Biochemist: The target is a barstar family protein from Cyanophyceae, possibly a single domain of it: MVSVEIELAKINDWESFHECFAIAMGFPKFYGKNMNAWEDCMLDISRPTTQGMTKVAVPQGEDLVLILSDASEFLEQHMEIFTALLNSTANVNRAKISIPGASKILLLLV

The starting binder is a nanobody, numbered sequentially along its chain: QVQLVESGGGLVQAGGSLRLSCAASGIVFNIFSLAWYRQDPGKQRALVARIALRGLTEYDDSVKGRFTISRDNAKNTVHLQMNSLKPEDTAVYYCNAQMLGTTDEYWGQGTQVTVSS

Predicted complex (target, then binder):
């Protein structure tokens, strides 16, 4: 299991959301800073080194845990962004449901 | 049995356009990242353009602004629109499909593009 911490306190708008995830996950230079691009990057996390889109790689058969720190104030102040994160996470997991050994994304609120 | 079949290659004069197409059987592109590679004689295949499932694209610097990759999941195809062609674009072009989240991939047999001056 691979863990990445996302400091939600550093996210106060869409620009900081995309920047925070791009840094934490190592998204590529061509990252378009929209939720379709976010989903494309997160769909590809099981590619273990090479031509994958992210620096963070999760071995096949293992999952990614996103540790969402400082979640209580974020939920109160940025519910719209949080809802988009949940929806896109679900979209990524659903798209992989038929792929044997594909890594899923687990959210841990702390 | 998985098969990727390229088409649309050929001979074209400099400044012209070609549209490469790749059709798949035995797989459905809806879980694949798709790409076009080129191969020059004696060299390894090099990425020309890539398109991810939700539309995120990547291009080699030499083709930005001239080539456009697109996908049509309903028709199970990927395309490369090649505009403003130059003699240095001459190569064999290969379709590639890589299953999302894995290293499993498939290749076409290639289509020749020849650009004359």
């Amino acid at each position: 299991m691979v863990s990445v911490e996302i400091e939600l306190a550093k996210i106060n708008d869409w620009e900081s959301f995309h920047e925070c995830f791009a840094i934490a996950m190592g998204f590529p230079k061509f990252y378009g800073k929209n939720m379709n691009a976010w989903e494309d990057c997160m769909l590809d996390i099981s590619r273990p080194t090479t031509q994958g889109m992210t620096k963070v790689a999760v071995p096949q058969g293992e999952d990614l845990v996103l540790i969402l720190s400082d979640a209580s104030e974020f939920l109160e102040q940025h519910m719209e962004i949080f809802t988009a994160l949940l929806n896109s996470t679900a979209n990524v997991n659903r798209a992989k449901i038929s792929i044997p050994g594909a890594s899923k994304i687990l959210l841990l609120l702390v | 049995q998985v098969q990727l079949v390229e088409s649309g290659g050929g001979l074209v004069q400099a400044g012209g356009s070609l549209r490469l197409s790749c059709a798949a059987s035995g797989i459905v592109f809806n879980i694949f990242s798709l790409a076009w590679y080129r191969q020059d004689p004696g060299k390894q295949r090099a990425l020309v353009a890539r398109i991810a499932l939700r539309g995120l694209t990547e291009y080699d610097d030499s083709v930005k602004g001239r080539f456009t990759i697109s996908r049509d999941n309903a028709k199970n195809t990927v395309h490369l629109q090649m505009n403003s062609l130059k003699p240095e674009d001459t190569a064999v072009y290969y379709c590639n499909a890589q299953m999302l989240g894995t290293t499993d991939e498939y290749w076409g047999q290639g289509t020749q593009v020849t650009v004359s001056s």

Where does it sit?

Structural biologist: CDR2 meets the target's helix around Asp40, while CDR3 reaches toward its Arg47, Gln60 and Ile99. Nothing here has been made or tested; all structures and binding effects are computed. Each mutant is compared with the parent, the best design so far.

Biochemist: Binder Arg50 and Thr57, in CDR2, graze target Gln51 and Phe30 respectively. Do arginine 50 to lysine and threonine 57 to aspartate improve binding?

Structural biologist: No, predicted binding declines, with no reliable pose. Such marginal contacts don't explain why.

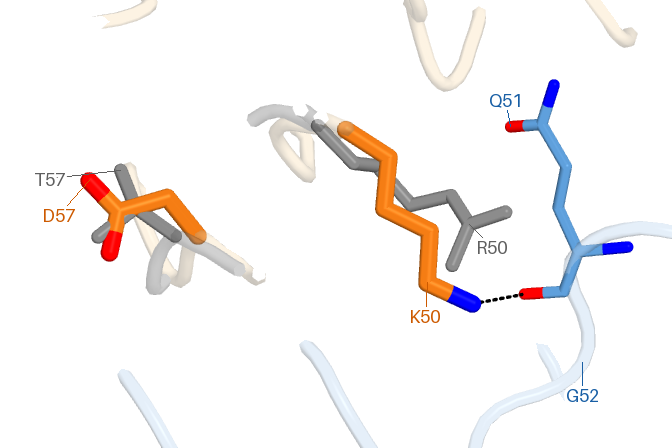
Arginine 50 to lysine and threonine 57 to aspartate, with old side chains gray, new ones orange, and target Gln51 and Gly52 blue. Dashes in these pictures mark polar contacts in a single prediction; a bond that most other predictions lack is treated as absent in the text.

Biochemist: Binder Glu58 rests on target Phe30, and Gly101 in CDR3 skims target Leu43, Arg47, Gln60 and their neighbors. With glutamate 58 to methionine and glycine 101 to isoleucine, is binding stronger or weaker?

Structural biologist: Much weaker in the prediction, and the pose is uncertain. Isoleucine may crowd the glycine's space, though either substitution could be responsible.

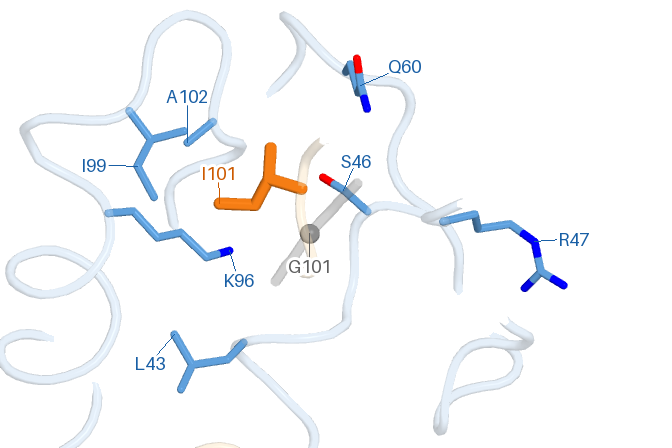
Glycine 101 to isoleucine, near target Leu43, Arg47 and Gln60.

Biochemist: In CDR1, Ile31 lies against target Ile99. Does isoleucine 31 to threonine, with arginine 50 to histidine, reduce the hold?

Structural biologist: Yes, the modelled hold drops sharply, with no dependable placement. Threonine may weaken a hydrophobic contact, but Arg50 changes too.

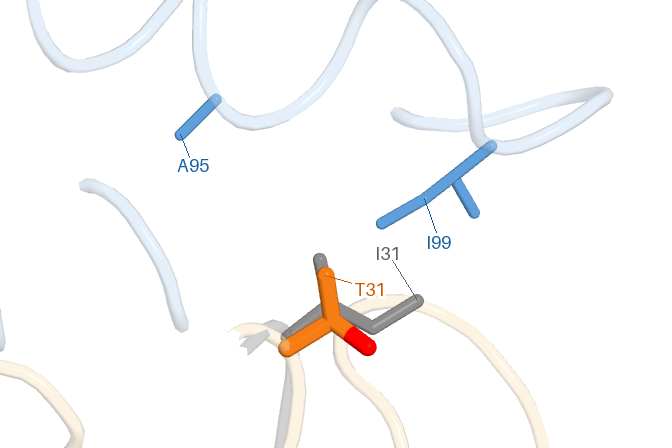
Isoleucine 31 to threonine, near target Ala95 and Ile99.

Biochemist: Binder Leu56 touches target Phe30 and Asp40, and its backbone hydrogen-bonds to that aspartate. Would leucine 56 to proline strengthen binding?

Structural biologist: No, it is expected to weaken greatly, leaving no trustworthy pose. Proline lacks an amide hydrogen and restricts the backbone, so it probably disrupts the bond to Asp40.

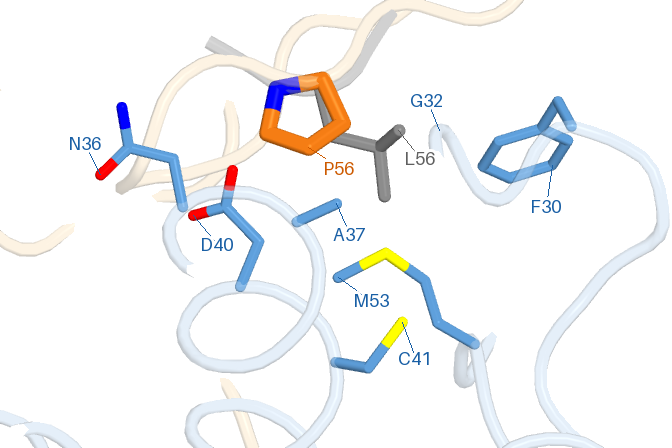
Leucine 56 to proline, laid onto the parent's pose beside target Phe30 and Asp40.

Biochemist: Back to Glu58, on target Phe30, and the lightly touching Gly101. Is glutamate 58 to valine with glycine 101 to lysine an improvement or a regression?

Structural biologist: A large predicted regression, again without a settled pose. Lysine may be too bulky, or repelled by target Arg47, though losing Glu58 could matter as much.

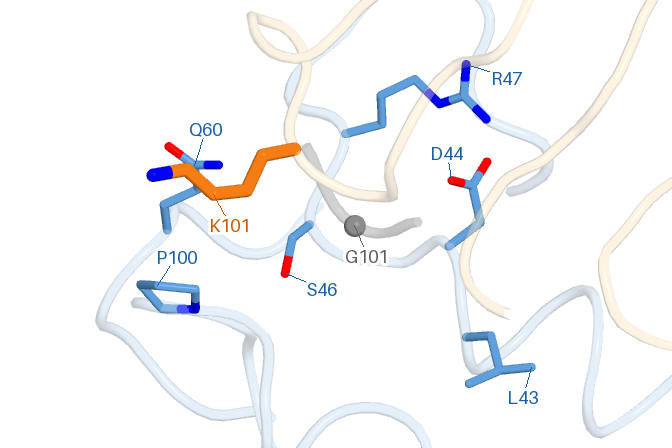
Glycine 101 to lysine, laid onto the parent's pose near target Asp44, Arg47 and Gln60.

Biochemist: Binder Ser33 brushes target Arg47, and Thr102 leans on target Gln60. Would serine 33 to threonine with threonine 102 to glutamate outcompete the parent?

Structural biologist: Plausibly not; they are predicted to be evenly matched. Thr33 makes no steady contact. Glu102 hydrogen-bonds to Gln60, and the backbones of Glu102 and binder Met99 bond to Arg47, but binder Ile31 leaves target Ile99. Gains and losses may cancel, and the starting design remains the parent.

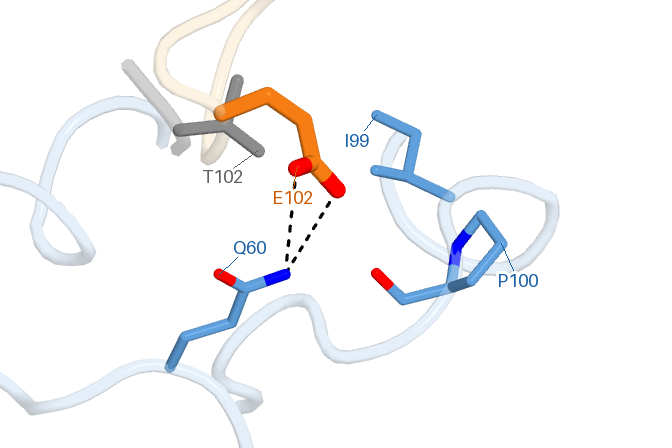
Threonine 102 to glutamate, near target Gln60, Ile99 and Pro100.

Biochemist: Binder Arg54 forms a salt bridge with target Glu39 and touches Asn36 and Asp40, while Thr103 meets target Pro48. Do arginine 54 to tyrosine and threonine 103 to serine improve binding?

Structural biologist: Yes, predicted binding improves, and both are kept. Tyr54 covers target Asn36, Glu39, Asp40 and Leu43, retaining the backbone bond to Asp40. Binder Leu56 adds target Tyr31 and Ala37, while Gln98 loses target Arg47 and Ser103 has no steady partner. Broad packing on the helix may outweigh the salt bridge, although the tyrosine isn't isolated.

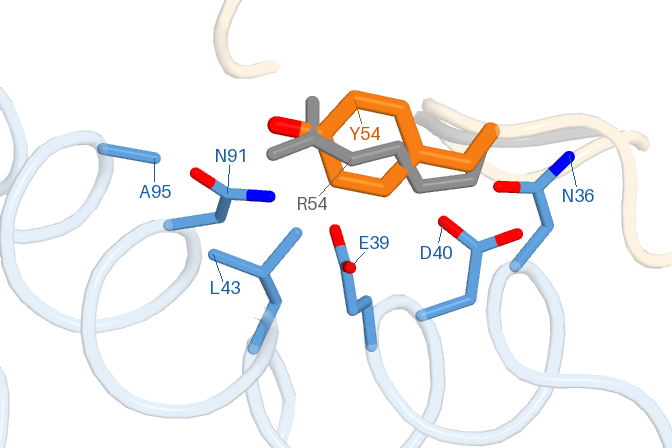
Arginine 54 to tyrosine, beside target Asn36, Glu39, Asp40 and Leu43.

Biochemist: Binder Thr57 grazes target Phe30, and Glu58 presses on it. With threonine 57 to phenylalanine and glutamate 58 to tyrosine, stronger or weaker?

Structural biologist: Far weaker, as modelled, with no convincing pose. Two added rings may not fit beside Phe30. Every mutant replacing Glu58 so far has fared badly, though always with a second substitution.

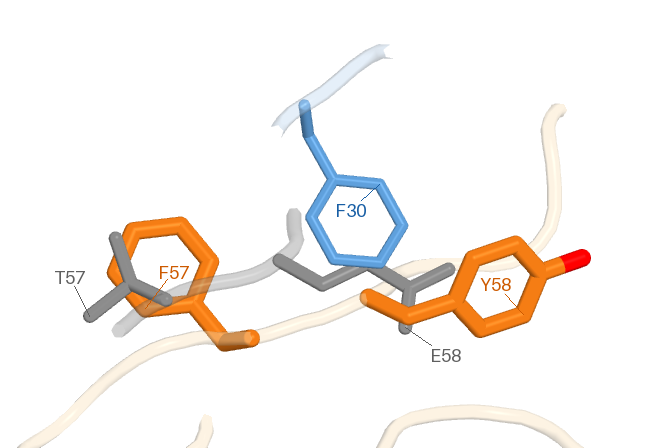
Threonine 57 to phenylalanine and glutamate 58 to tyrosine, near target Phe30.

Biochemist: Binder Gln98, in CDR3, now lacks a steady contact. Does glutamine 98 to arginine reduce the hold?

Structural biologist: No, the predicted hold becomes much firmer, and this is the new parent. Arg98 forms a salt bridge with target Asp44, and binder Met99 settles against target Ile99. A long, positive side chain likely suits this acidic stretch.

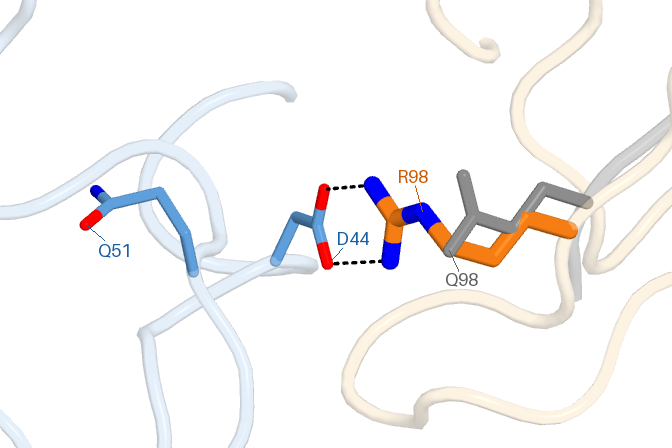
Glutamine 98 to arginine, near target Asp44 and Gln51.

Biochemist: Binder Tyr54 lies along the helix, and Leu56 touches target Phe30, Tyr31, Ala37, Asp40 and Met53. Would tyrosine 54 to aspartate with leucine 56 to valine strengthen binding?

Structural biologist: No, computed binding falls steeply and the placement becomes unreliable. Aspartate brings negative charge near target Glu39 and Asp40, and valine has less reach; either could hurt.

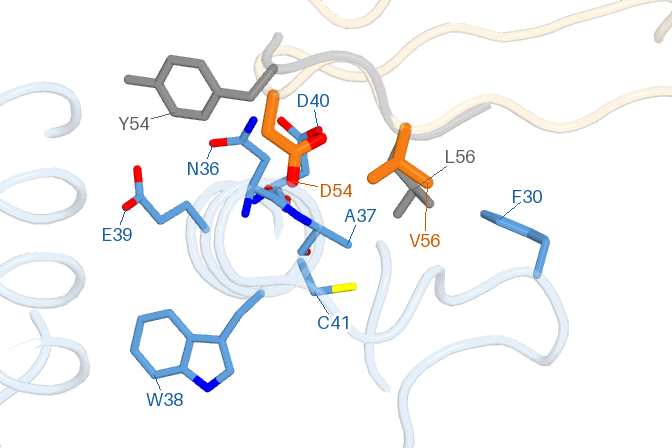
Tyrosine 54 to aspartate and leucine 56 to valine, laid onto the parent's pose near target Phe30, Glu39 and Asp40.

Biochemist: Binder Gly55 bonds to target Asp40 through its backbone. Is glycine 55 to valine an improvement or a regression?

Structural biologist: A predicted regression, even though Val55 keeps that bond and adds contact with target Asn36 and Ala37. A branched residue may strain a turn that suits glycine.

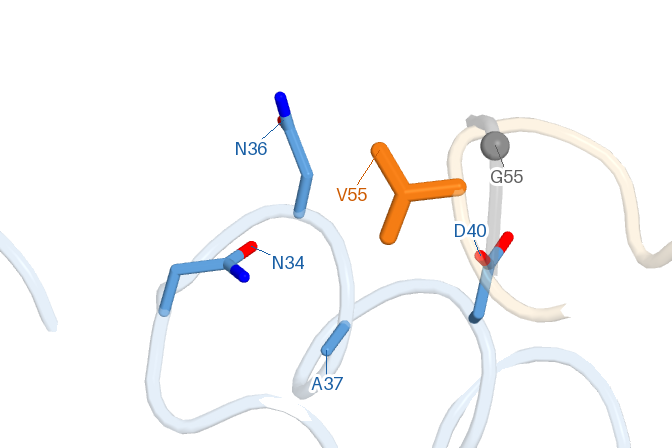
Glycine 55 to valine, near target Asn36, Ala37 and Asp40.

Biochemist: Neither Phe29 nor Asn30 in CDR1 steadily touches the target. Would phenylalanine 29 to serine with asparagine 30 to proline outcompete the parent?

Structural biologist: Plausibly yes, on the predictions, and both carry forward. Ser29 makes no steady contact and Pro30 only brushes target Ile99, but the pose shifts. Binder Phe32 now lies against target Asp40, Leu43 and Asp44, while Arg98 loses its salt bridge, Ile31 leaves target Ile99, and Leu56 leaves target Met53. The benefit seems indirect, perhaps from reshaping CDR1.

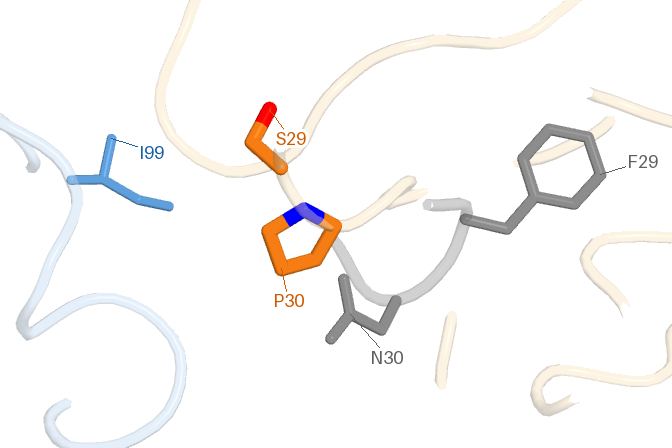
Phenylalanine 29 to serine and asparagine 30 to proline, near target Ile99.

Biochemist: Binder Pro30 skims target Ile99, and Gly101 now has a backbone bond to target Gln60. Do proline 30 to valine and glycine 101 to leucine improve binding?

Structural biologist: No, modelled binding declines. Val30 has no steady contact. Leu101 keeps the bond and reaches target Lys96, Ile99 and Ala102, but binder Leu100 loses target Ala95 and Lys96, and Arg98 loses target Gln51. The new leucine may displace its neighbor, or CDR1 may miss the proline.

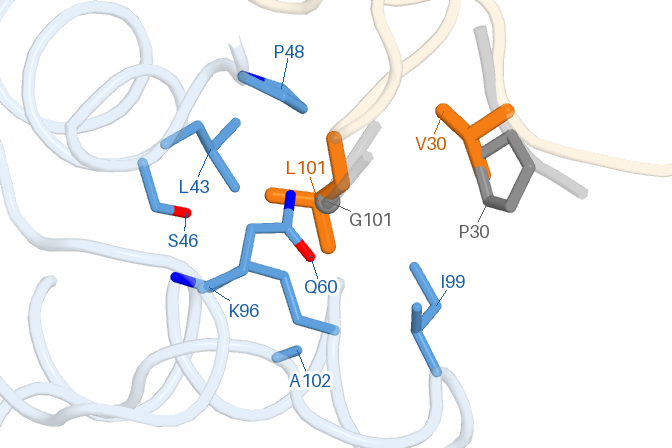
Proline 30 to valine and glycine 101 to leucine, with target Gln60, Lys96, Ile99 and Ala102.

Biochemist: Binder Leu100 nestles among target Leu43, Ala95, Lys96 and Ile99, and Thr57 still grazes target Phe30. With threonine 57 to methionine and leucine 100 to methionine, stronger or weaker?

Structural biologist: Neither; predicted binding is comparable, so the parent stays. Met57 is just as peripheral, and Met100 keeps all those partners except Leu43. This largely hydrophobic patch seems to accept a similar side chain.

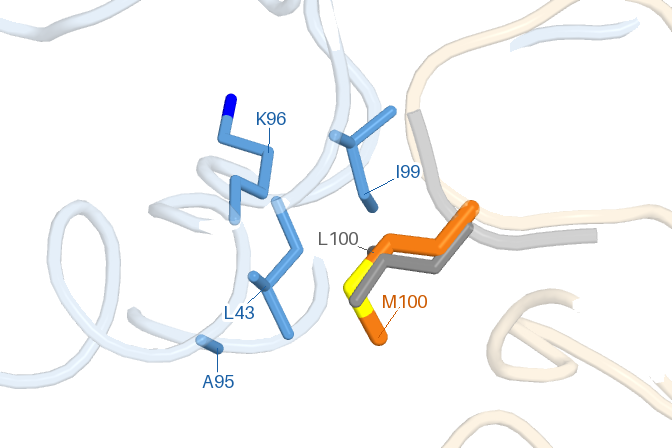
Leucine 100 to methionine, among target Leu43, Ala95, Lys96 and Ile99.

Biochemist: With Leu100 in that patch and Gly101 bonded to target Gln60, does leucine 100 to isoleucine with glycine 101 to serine reduce the hold?

Structural biologist: No, the expected hold is about the same, and neither is kept. Ile100 retains only target Lys96 and Ile99, while Ser101 keeps the bond and adds target Ala102. Serine is probably small enough to fit.

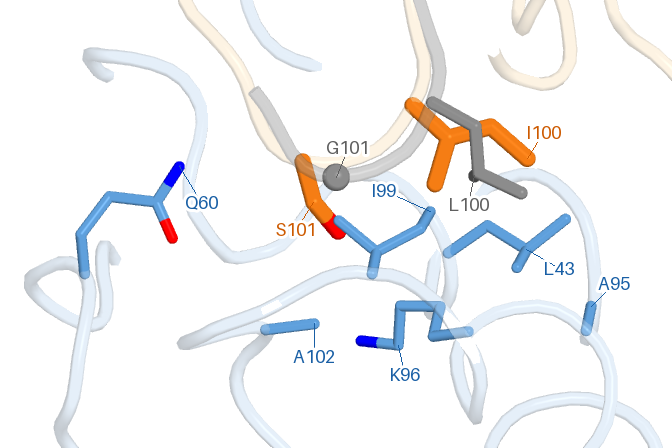
Leucine 100 to isoleucine and glycine 101 to serine, near target Gln60, Lys96, Ile99 and Ala102.

Biochemist: Binder Leu53 bonds to target Asp40 through its backbone and, like Leu100, touches target Leu43. Would leucine 53 to methionine with leucine 100 to phenylalanine strengthen binding?

Structural biologist: No, it is predicted to weaken. Met53 keeps the bond but loses Leu43, while Phe100 retains all four partners. The lost packing may be the cause, but a poorly fitting ring is also possible.

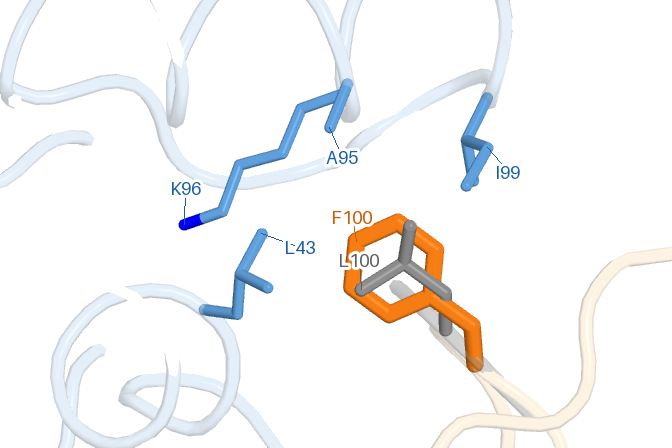
Leucine 100 to phenylalanine, among target Leu43, Ala95, Lys96 and Ile99.

Biochemist: Binder Tyr54 spans the helix, and the backbone of Thr102 now bonds to target Arg47. Is tyrosine 54 to threonine with threonine 102 to glutamine an improvement or a regression?

Structural biologist: A large computed regression. Thr54 gains hydrogen bonds to target Asn36 and Asp40 but gives up Glu39 and Leu43, and Gln102 has no steady contact. Binder Leu56 also loses target Tyr31, and Arg98 loses target Gln51. The new bonds apparently cannot make up for these losses.

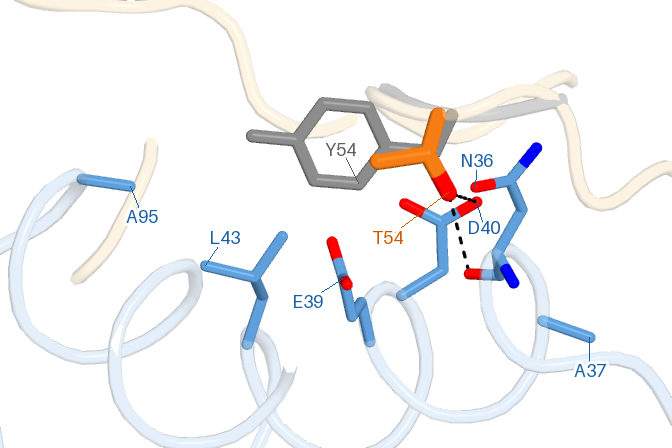
Tyrosine 54 to threonine, beside target Asn36, Glu39, Asp40 and Leu43.

Biochemist: Which design is best overall?

Structural biologist: The one carrying Ser29, Pro30, Tyr54, Arg98 and Ser103. It is predicted to bind far better than the start, with a confidently modelled interface: QVQLVESGGGLVQAGGSLRLSCAASGIVSPIFSLAWYRQDPGKQRALVARIALYGLTEYDDSVKGRFTISRDNAKNTVHLQMNSLKPEDTAVYYCNARMLGTSDEYWGQGTQVTVSS

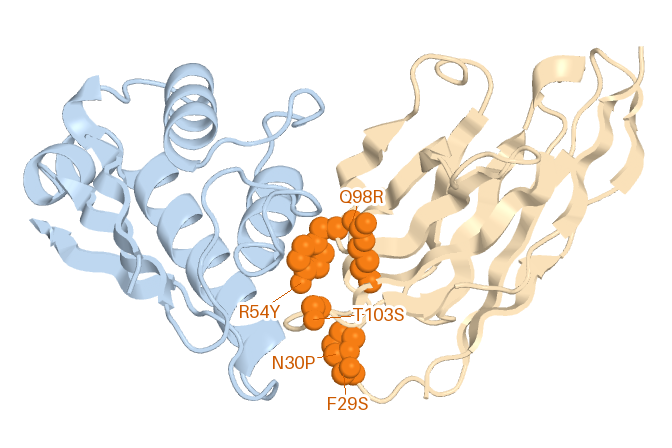
The whole complex, with the target pale blue, the binder pale orange, and side chains that differ from the start as orange spheres.

Biochemist: What does this target want from a binder?

Structural biologist: The predictions favor a CDR2 whose backbone, from positions 53 to 56, hydrogen-bonds to target Asp40. That goes with leucines at 53 and 56, a broad ring at 54, glycine at 55, and Glu58 against target Phe30. In CDR1, Ser29 and Pro30 together favor a pose with binder Phe32 on the helix.

In CDR3, they favor arginine at 98, although it ends up bonded to the backbone of target Gln51 and near the like charge of Arg47, without its salt bridge. Position 100 suits a medium hydrophobic side chain and 101 a small one, with the loop's backbone bonding to target Arg47 and Gln60.

They disfavor proline at 56 and valine at 55. On the less certain evidence of paired substitutions, they also disfavor short polar residues at 54, bulk at 101, and replacing Arg50 or Glu58.